Designing an antibody Fv against limonene-1,2-epoxide hydrolase

The target is limonene-1,2-epoxide hydrolase from Mycolicibacterium vulneris.

Target sequence: MSVEQTVLAMWKAVSERDWDTAHTFYAEDCVFIDVPVGSANAARGPDDIVRKLRISLDPLAAYVNHPGLILTNGSVAIFEHSETWTWLPGQSTVMHFVSVHKVLDGKITFWKDYWDMGG

Starting Fv, numbered sequentially along its heavy (H:) and light (L:) chains: VH: EVQLQQSGPELVKPGASVKISCKASGYTYKDDTINWMKQSPEKSLEWIGEIVTSRGSTTDNQKFKAKATLTVDKSSSTAYMQLKSLTSEDSAVYYCARTPPIYWGQGTSVTVSS VL: DIVLTQSPASLAVSLGQRATISCRASESVLILHPYQLQWYQQKPGQPPKVLIYAASILQSGVPARFSGSGSGTDFSLNIHPVEEDDIAMYFCQQLNPRSYTFGGGTKLEIK

Backbone model:
Amino acid sequence: MSVEQTVLAMWKAVSERDWDTAHTFYAEDCVFIDVPVGSANAARGPDDIVRKLRISLDPLAAYVNHPGLILTNGSVAIFEHSETWTWLPGQSTVMHFVSVHKVLDGKITFWKDYWDMGG
Amino acid sequence: EVQLQQSGPELVKPGASVKISCKASGYTYKDDTINWMKQSPEKSLEWIGEIVTSRGSTTDNQKFKAKATLTVDKSSSTAYMQLKSLTSEDSAVYYCARTPPIYWGQGTSVTVSS
Amino acid sequence: DIVLTQSPASLAVSLGQRATISCRASESVLILHPYQLQWYQQKPGQPPKVLIYAASILQSGVPARFSGSGSGTDFSLNIHPVEEDDIAMYFCQQLNPRSYTFGGGTKLEIK
Repeated sequence: MSVEQTVLAMWKAVSERDWDTAHTFYAEDCVFIDVPVGSANAARGPDDIVRKLRISLDPLAAYVNHPGLILTNGSVAIFEHSETWTWLPGQSTVMHFVSVHKVLDGKITFWKDYWDMGG
Repeated sequence: EVQLQQSGPELVKPGASVKISCKASGYTYKDDTINWMKQSPEKSLEWIGEIVTSRGSTTDNQKFKAKATLTVDKSSSTAYMQLKSLTSEDSAVYYCARTPPIYWGQGTSVTVSS
Repeated sequence: DIVLTQSPASLAVSLGQRATISCRASESVLILHPYQLQWYQQKPGQPPKVLIYAASILQSGVPARFSGSGSGTDFSLNIHPVEEDDIAMYFCQQLNPRSYTFGGGTKLEIK
């Protein structure tokens, strides 16, 4: 799979909240950094990454990803996208992201999300 | 509606082991995580750890790593917690819950008495 | 571990008035997007019941007189108006993936 194909397949699994499939995309030494949270609290490896994602996403009544631009250069992908999070009927938030990924041998080795808590 | 049914109360002697079950009702475990909590008689709550039901992998609170072992039987949709080398300090009510812990089991009282 | 300090430990409130319970975290409880802080009600002989998750989201079936607020390290549970059914223990919990921790609890009574 190309770098782009790997990143989009991983985000498809996350979008479906298919955690077993998502788990397969992360390298054992993969680092996931959420910029507002900070690098000191990074998730490391597939189990840790999936656990962090599940805590936030599993409670949602609906979770929709809206792909935007994706650009790749070598092993690096930069992916603009947004997400609609619905907790209850009529209670939703739209969040805008830029995700930076590195991919080696079909596995994501680095994931960093840039987003603004101020909206 | 999700329900978690725990095994019944245990009265055990110091040094023994106990195995508590947590069985899903109304759905089967397939892609889920089960947390375990201890509530001491003084009402303090502590997280013991969690297990991913599809893979059997765990995230453990280091405080309980030598005390508790978490397992799952996918065919019966049952999670287990084994507590070993029991002392009076282990007397508590133990709960299972899904991650995040929104739906809790009814609790299992463990009493360690000589 | 993130230490959660609840205050007060005990609170007596007249029916129909407002009860406010504070939970202060030793460091930020931001995990991914929302602050991962939950509020529980526990009556004697029962398991904890979730009232609020993600700091401010009301769990389905919980009365609207319960609300949660806060950010960073400072969070509050509000009950207005207080009803007799609200006599219980209340706990906060944070959901850092490394280790979940709980507040020490607050006993609510009707005076």

All structures and effects here are computed, not measured by experiment.

The first trial puts isoleucine in place of H:Thr59 in CDR-H2 and likely ties on binding with the baseline, the best design so far. Both side chains pack against the target's Arg51 (target residues carry no prefix), so the hydroxyl appears dispensable. Threonine stays.

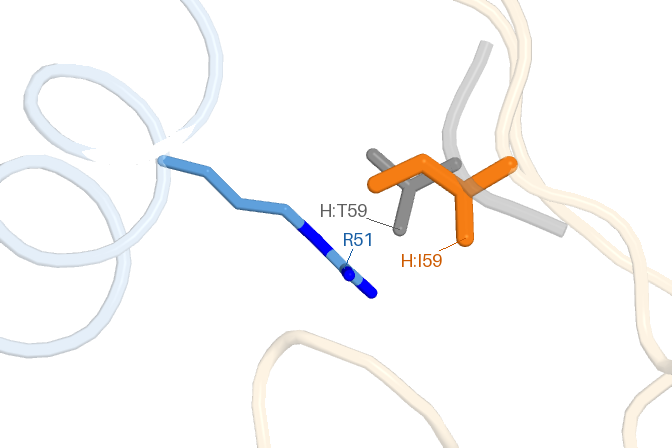
Isoleucine in place of H:Thr59 beside Arg51, with the old side chain gray, the new one orange and the target blue. Each close-up shows one of several predicted models, with close polar atoms joined by dashes; a bond that most other predictions lack is treated as absent in the text.

With lysine in place of L:Leu95 in CDR-L3, the Fv is predicted to bind far more loosely. Leucine rests on Ile55, whereas the variant cannot be placed reliably on the target. A charge may be costly beside this nonpolar side chain, and leucine remains.

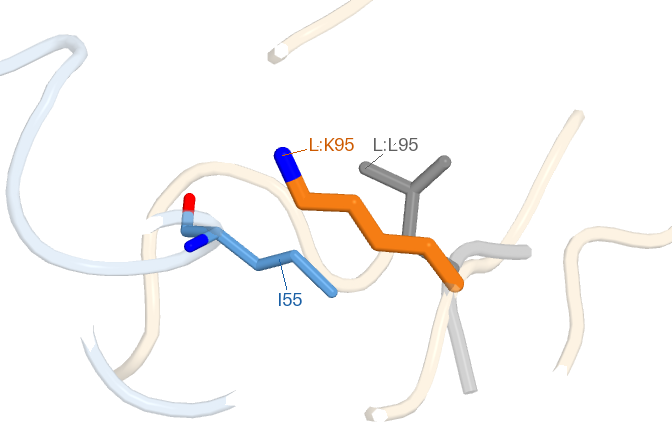
Lysine in place of L:Leu95 near Ile55, laid onto the earlier design's pose.

Alanine in place of L:Pro97, in the same loop, is modelled to bind about as well as the baseline. It keeps the backbone hydrogen bond to Arg51 but gives up packing on Lys52 and Ile55, and L:His33 leaves Met95. The backbone bond may matter more than the ring's contacts. Proline is retained.

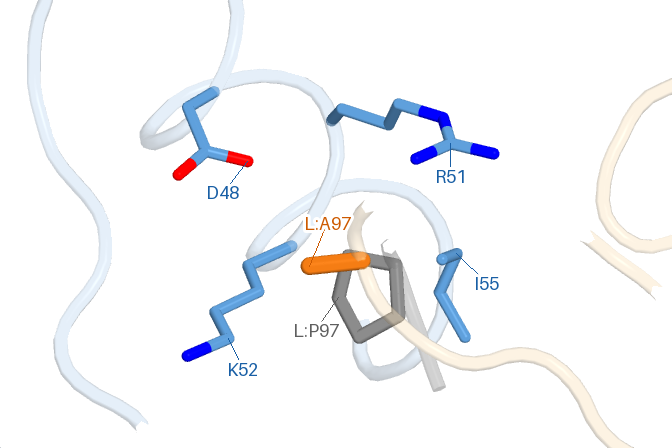
Alanine in place of L:Pro97, with Arg51, Lys52 and Ile55.

Glutamate in place of L:His33 in CDR-L1 likely loses on binding. Histidine lies against Met95 and Trp115, while glutamate packs on Met117 instead. L:Leu32 trades Phe32 and Asp34 for Trp115, and L:Pro97 leaves Ile55. A carboxylate probably suits this largely nonpolar patch poorly, especially with Asp34 and Glu83 nearby. The replacement is dropped.

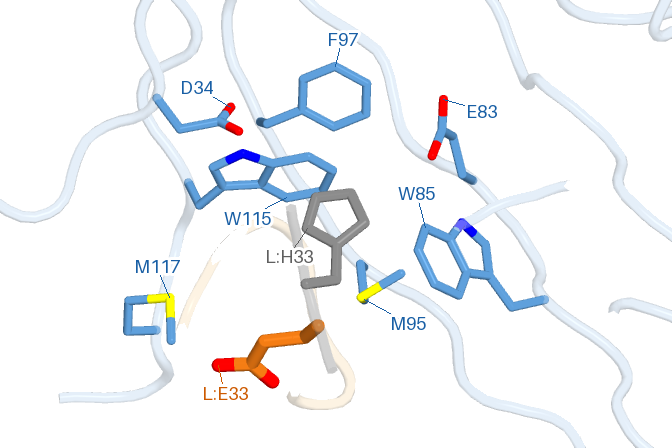
Glutamate in place of L:His33, with Met95, Trp115 and Met117.

With proline in place of L:His33, the Fv is predicted to bind more tightly. Contacts do not explain this: proline only grazes Ser56, Trp85 and Met117, L:Leu32 leaves Phe32 and Asp34, and L:Tyr53 leaves Pro59. A nonpolar ring that restrains the loop may be easier to bury than either histidine or glutamate. This variant becomes the baseline.

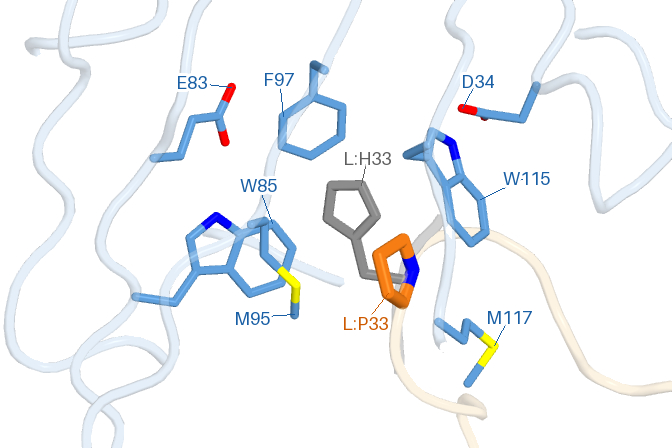
Proline in place of L:His33, with Trp85, Met95, Trp115 and Met117.

Glutamate in place of H:Arg55 in CDR-H2, together with isoleucine in place of L:Leu30 in CDR-L1, is modelled to bind far worse. In the baseline, the arginine packs and hydrogen bonds with His23, and the leucine covers Pro36, Val37 and Trp115. The variant yields no trustworthy complex. Charge reversal near Asp20 and Asp47 is a plausible cause, but the two replacements cannot be separated. Neither is kept.

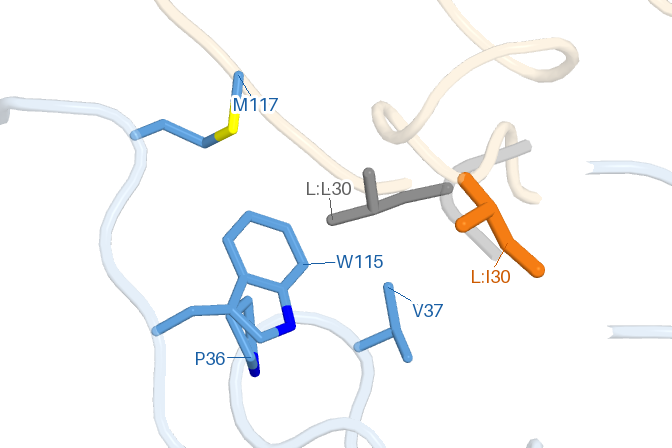
Isoleucine in place of L:Leu30, with Pro36, Val37, Trp115 and Met117.

Aspartate in place of H:Ser57, also in CDR-H2, likely loses heavily on binding. Serine just brushes Asp47, and the variant has no dependable binding arrangement. Repulsion between the two carboxylates is a reasonable inference, so even a marginal contact can restrict the choice of charge. Serine stays.

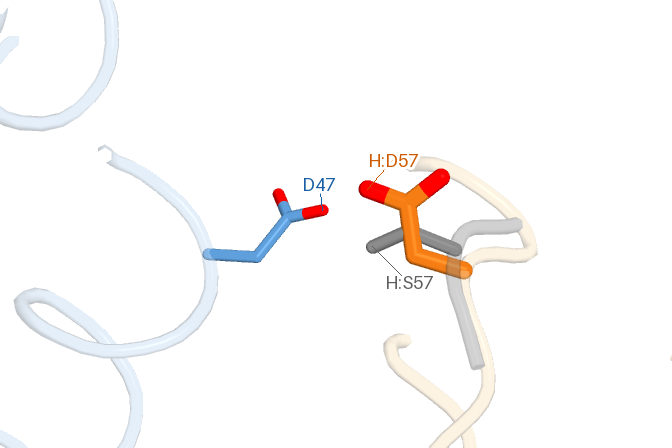
Aspartate in place of H:Ser57, near Asp47.

With phenylalanine in place of L:Leu32 in CDR-L1, the Fv is expected to bind much as before. Leucine only skims Asp34, Ser56 and Trp115. Phenylalanine packs against Trp85, Phe97 and Trp115 and makes a backbone hydrogen bond to Ser56, while L:Tyr53 regains Pro59. Why these additions bring no benefit is unclear, and the baseline stands.

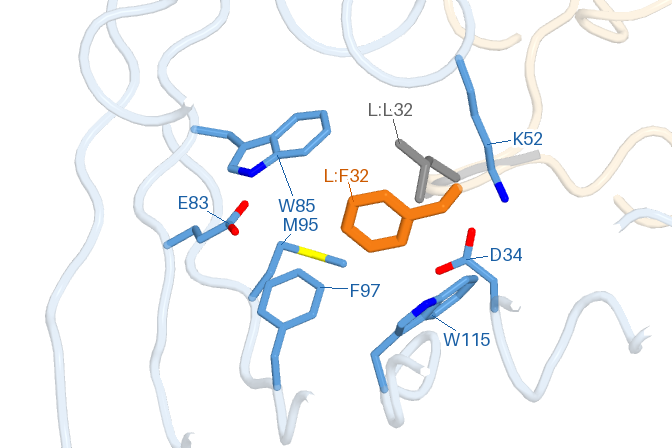
Phenylalanine in place of L:Leu32, with Trp85, Phe97 and Trp115.

Isoleucine in place of H:Thr33 in CDR-H1 is predicted to bind better than the baseline. Threonine hydrogen bonds to Arg54, whereas isoleucine packs against it. Arginine offers a nonpolar stem as well as a charged tip, and covering it may be worth more than a hydrogen bond that water could supply. Isoleucine is carried forward.

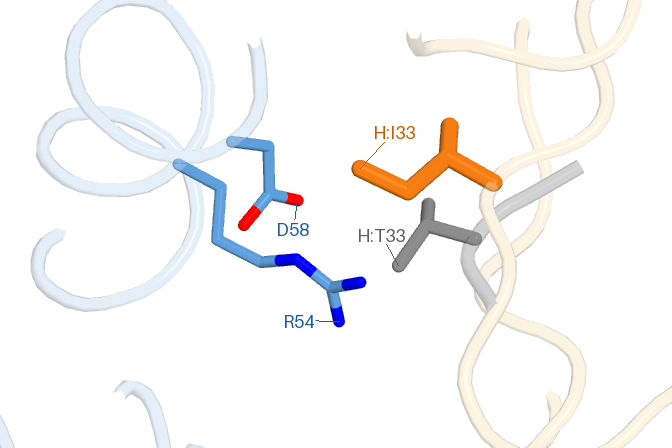
Isoleucine in place of H:Thr33, with Arg54 and Asp58.

Valine in place of L:Ile31, combined with glycine in place of L:Leu32, likely wins on binding. Valine, like isoleucine, touches Asp34, Val37 and Lys52 only lightly. Glycine reduces leucine's packing on Ser56 and Trp115 to glancing contact. L:Pro33 gains packing on Phe97, while L:Leu95 loosens from Ile55. Less bulk may let CDR-L1 seat its proline better, although neither replacement can be credited alone. Both join the baseline.

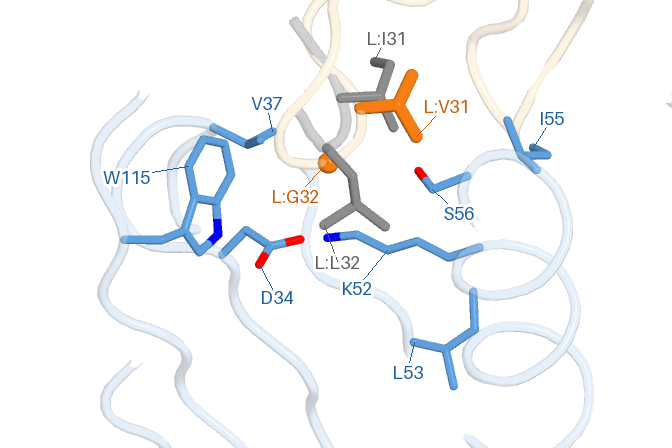
Valine in place of L:Ile31 and glycine in place of L:Leu32, with Asp34, Val37, Lys52, Ser56 and Trp115.

With valine in place of L:Pro97, the Fv is predicted to bind more loosely. The backbone bond to Arg51 survives, but packing moves from Ile55 to Lys52. L:Leu95 returns to Ile55 and L:Asn96 gains a backbone bond to Arg51, yet L:Tyr100 loses both its hydrogen bond to Arg51 and its packing on Ile55. Since alanine was tolerated earlier, valine's branching may be what disturbs the loop. Proline remains.

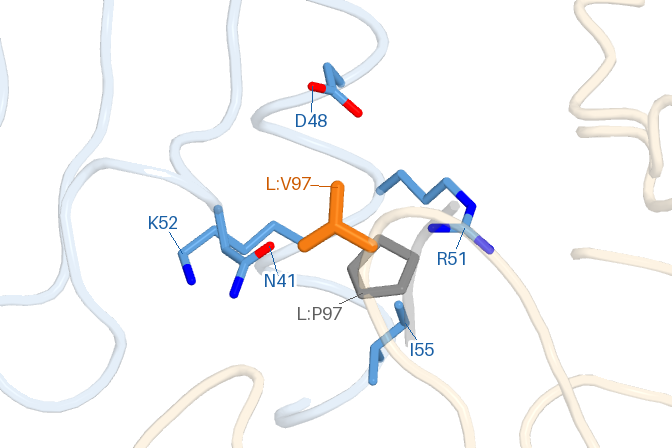
Valine in place of L:Pro97, with Arg51, Lys52 and Ile55.

Glutamate in place of H:Asp31 in CDR-H1 is modelled to bind worse than the baseline. Aspartate, though close to Asp20, forms a salt bridge with Arg54. Glutamate keeps only the backbone bond to Arg54, presses against Asp20 and approaches Asp18. Nearby, H:Arg98 nears the like-charged Arg54, H:Ile33 takes over from H:Thr59 on Arg51, and H:Ser57 bonds to Asp47. The extra length seems to exchange attraction for repulsion, and aspartate stays.

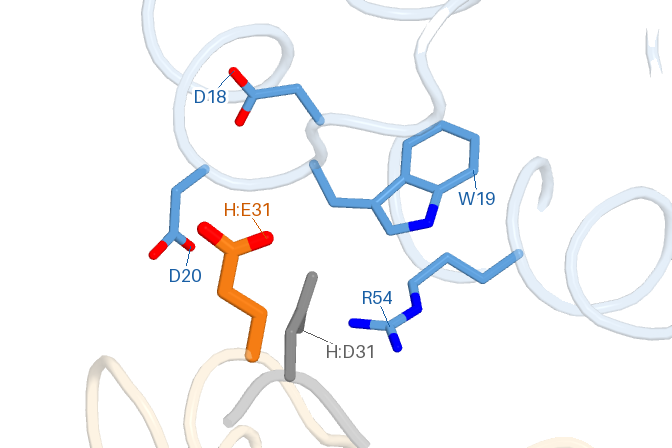
Glutamate in place of H:Asp31, with Asp18, Asp20 and Arg54.

Phenylalanine in place of H:Ile102 in CDR-H3 likely ties on binding. Neither residue makes lasting contact with the target, which may explain the indifference. Elsewhere, L:Leu95 gains packing on Ile55 and L:Arg98 loses its hydrogen bond to Asn41. The baseline is unchanged.

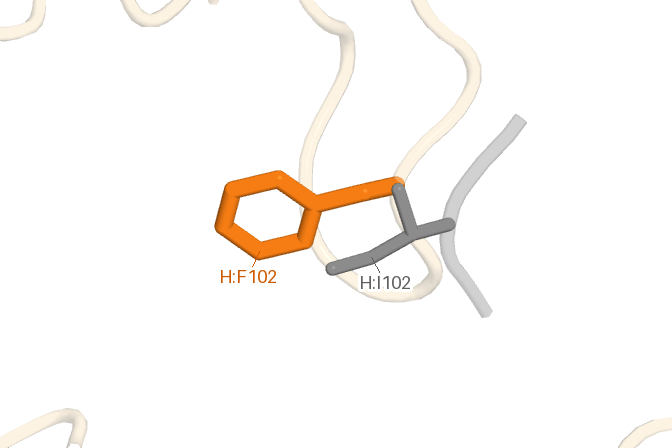
Phenylalanine in place of H:Ile102, with no target residue close enough to draw.

With methionine in place of L:Leu58 in CDR-L2, the Fv is expected to bind about as before. Both nonpolar side chains only brush Leu88, so this edge position probably contributes little. Leucine is retained.

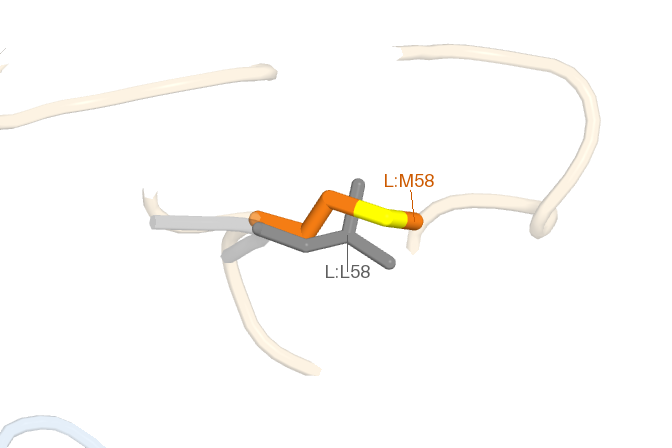
Methionine in place of L:Leu58, with no target residue close enough to draw.

Valine in place of L:Leu95 is predicted to bind worse than the baseline. Valine packs on Ile55, which leucine now only grazes, but L:Tyr100 loses its Arg51 hydrogen bond and Ile55 packing, and H:Arg55 loses its hydrogen bond to His23. With both lysine and valine faring poorly, leucine's shape may matter along with its nonpolar character, perhaps by supporting CDR-L3. Leucine stays.

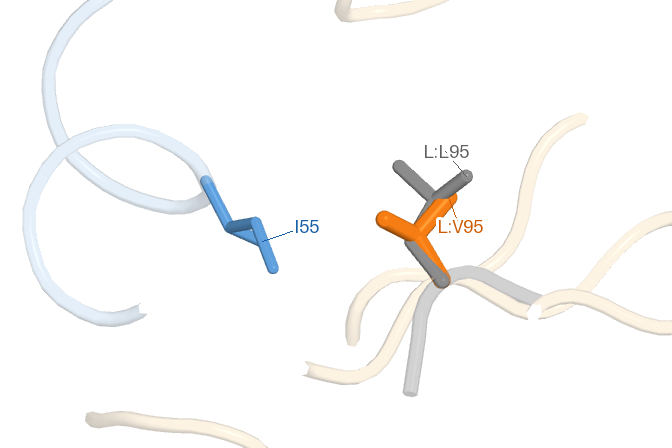
Valine in place of L:Leu95, beside Ile55.

The best design therefore carries H:Ile33, L:Val31, L:Gly32 and L:Pro33. It is predicted to bind far better than the starting Fv, and its interface is modelled with confidence.

Final sequence: VH: EVQLQQSGPELVKPGASVKISCKASGYTYKDDIINWMKQSPEKSLEWIGEIVTSRGSTTDNQKFKAKATLTVDKSSSTAYMQLKSLTSEDSAVYYCARTPPIYWGQGTSVTVSS VL: DIVLTQSPASLAVSLGQRATISCRASESVLVGPPYQLQWYQQKPGQPPKVLIYAASILQSGVPARFSGSGSGTDFSLNIHPVEEDDIAMYFCQQLNPRSYTFGGGTKLEIK

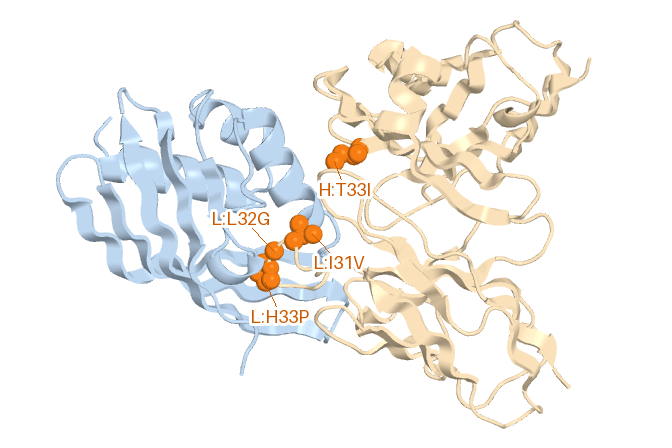
The final complex, with the target pale blue, the Fv pale orange and the side chains that differ from the start as orange spheres.

The predictions favor a compact, uncharged CDR-L1 tip against the target's nonpolar patch. In the final model, L:Pro33 packs on Trp85, Met95, Phe97 and Trp115, preceded by the small L:Val31 and L:Gly32. L:Leu30 covers Pro36, Val37, Trp115 and Met117, while L:Tyr53 and L:Ile57 meet Trp87, though that contact is untested.

Along the helix bearing Arg51, Arg54 and Ile55, they favor nonpolar packing combined with well-placed polar partners. Arg54 takes isoleucine at H:33 and the short aspartate at H:31. Arg51 pairs with H:Glu50, the L:Pro97 backbone and L:Tyr100, whose ring also covers Ile55. Leucine is preferred at L:95, and proline or alanine at L:97, since valine at either position costs the tyrosine contacts.

The predictions disfavor added negative charge near Asp18, Asp20 and Asp47, where the best design keeps H:Arg55 and a neutral H:Ser57, and they disfavor glutamate at L:33 and lysine at L:95. The replacements tried at H:59, H:102 and L:58 offer no predicted gain, and neither does the added aromatic bulk at L:32.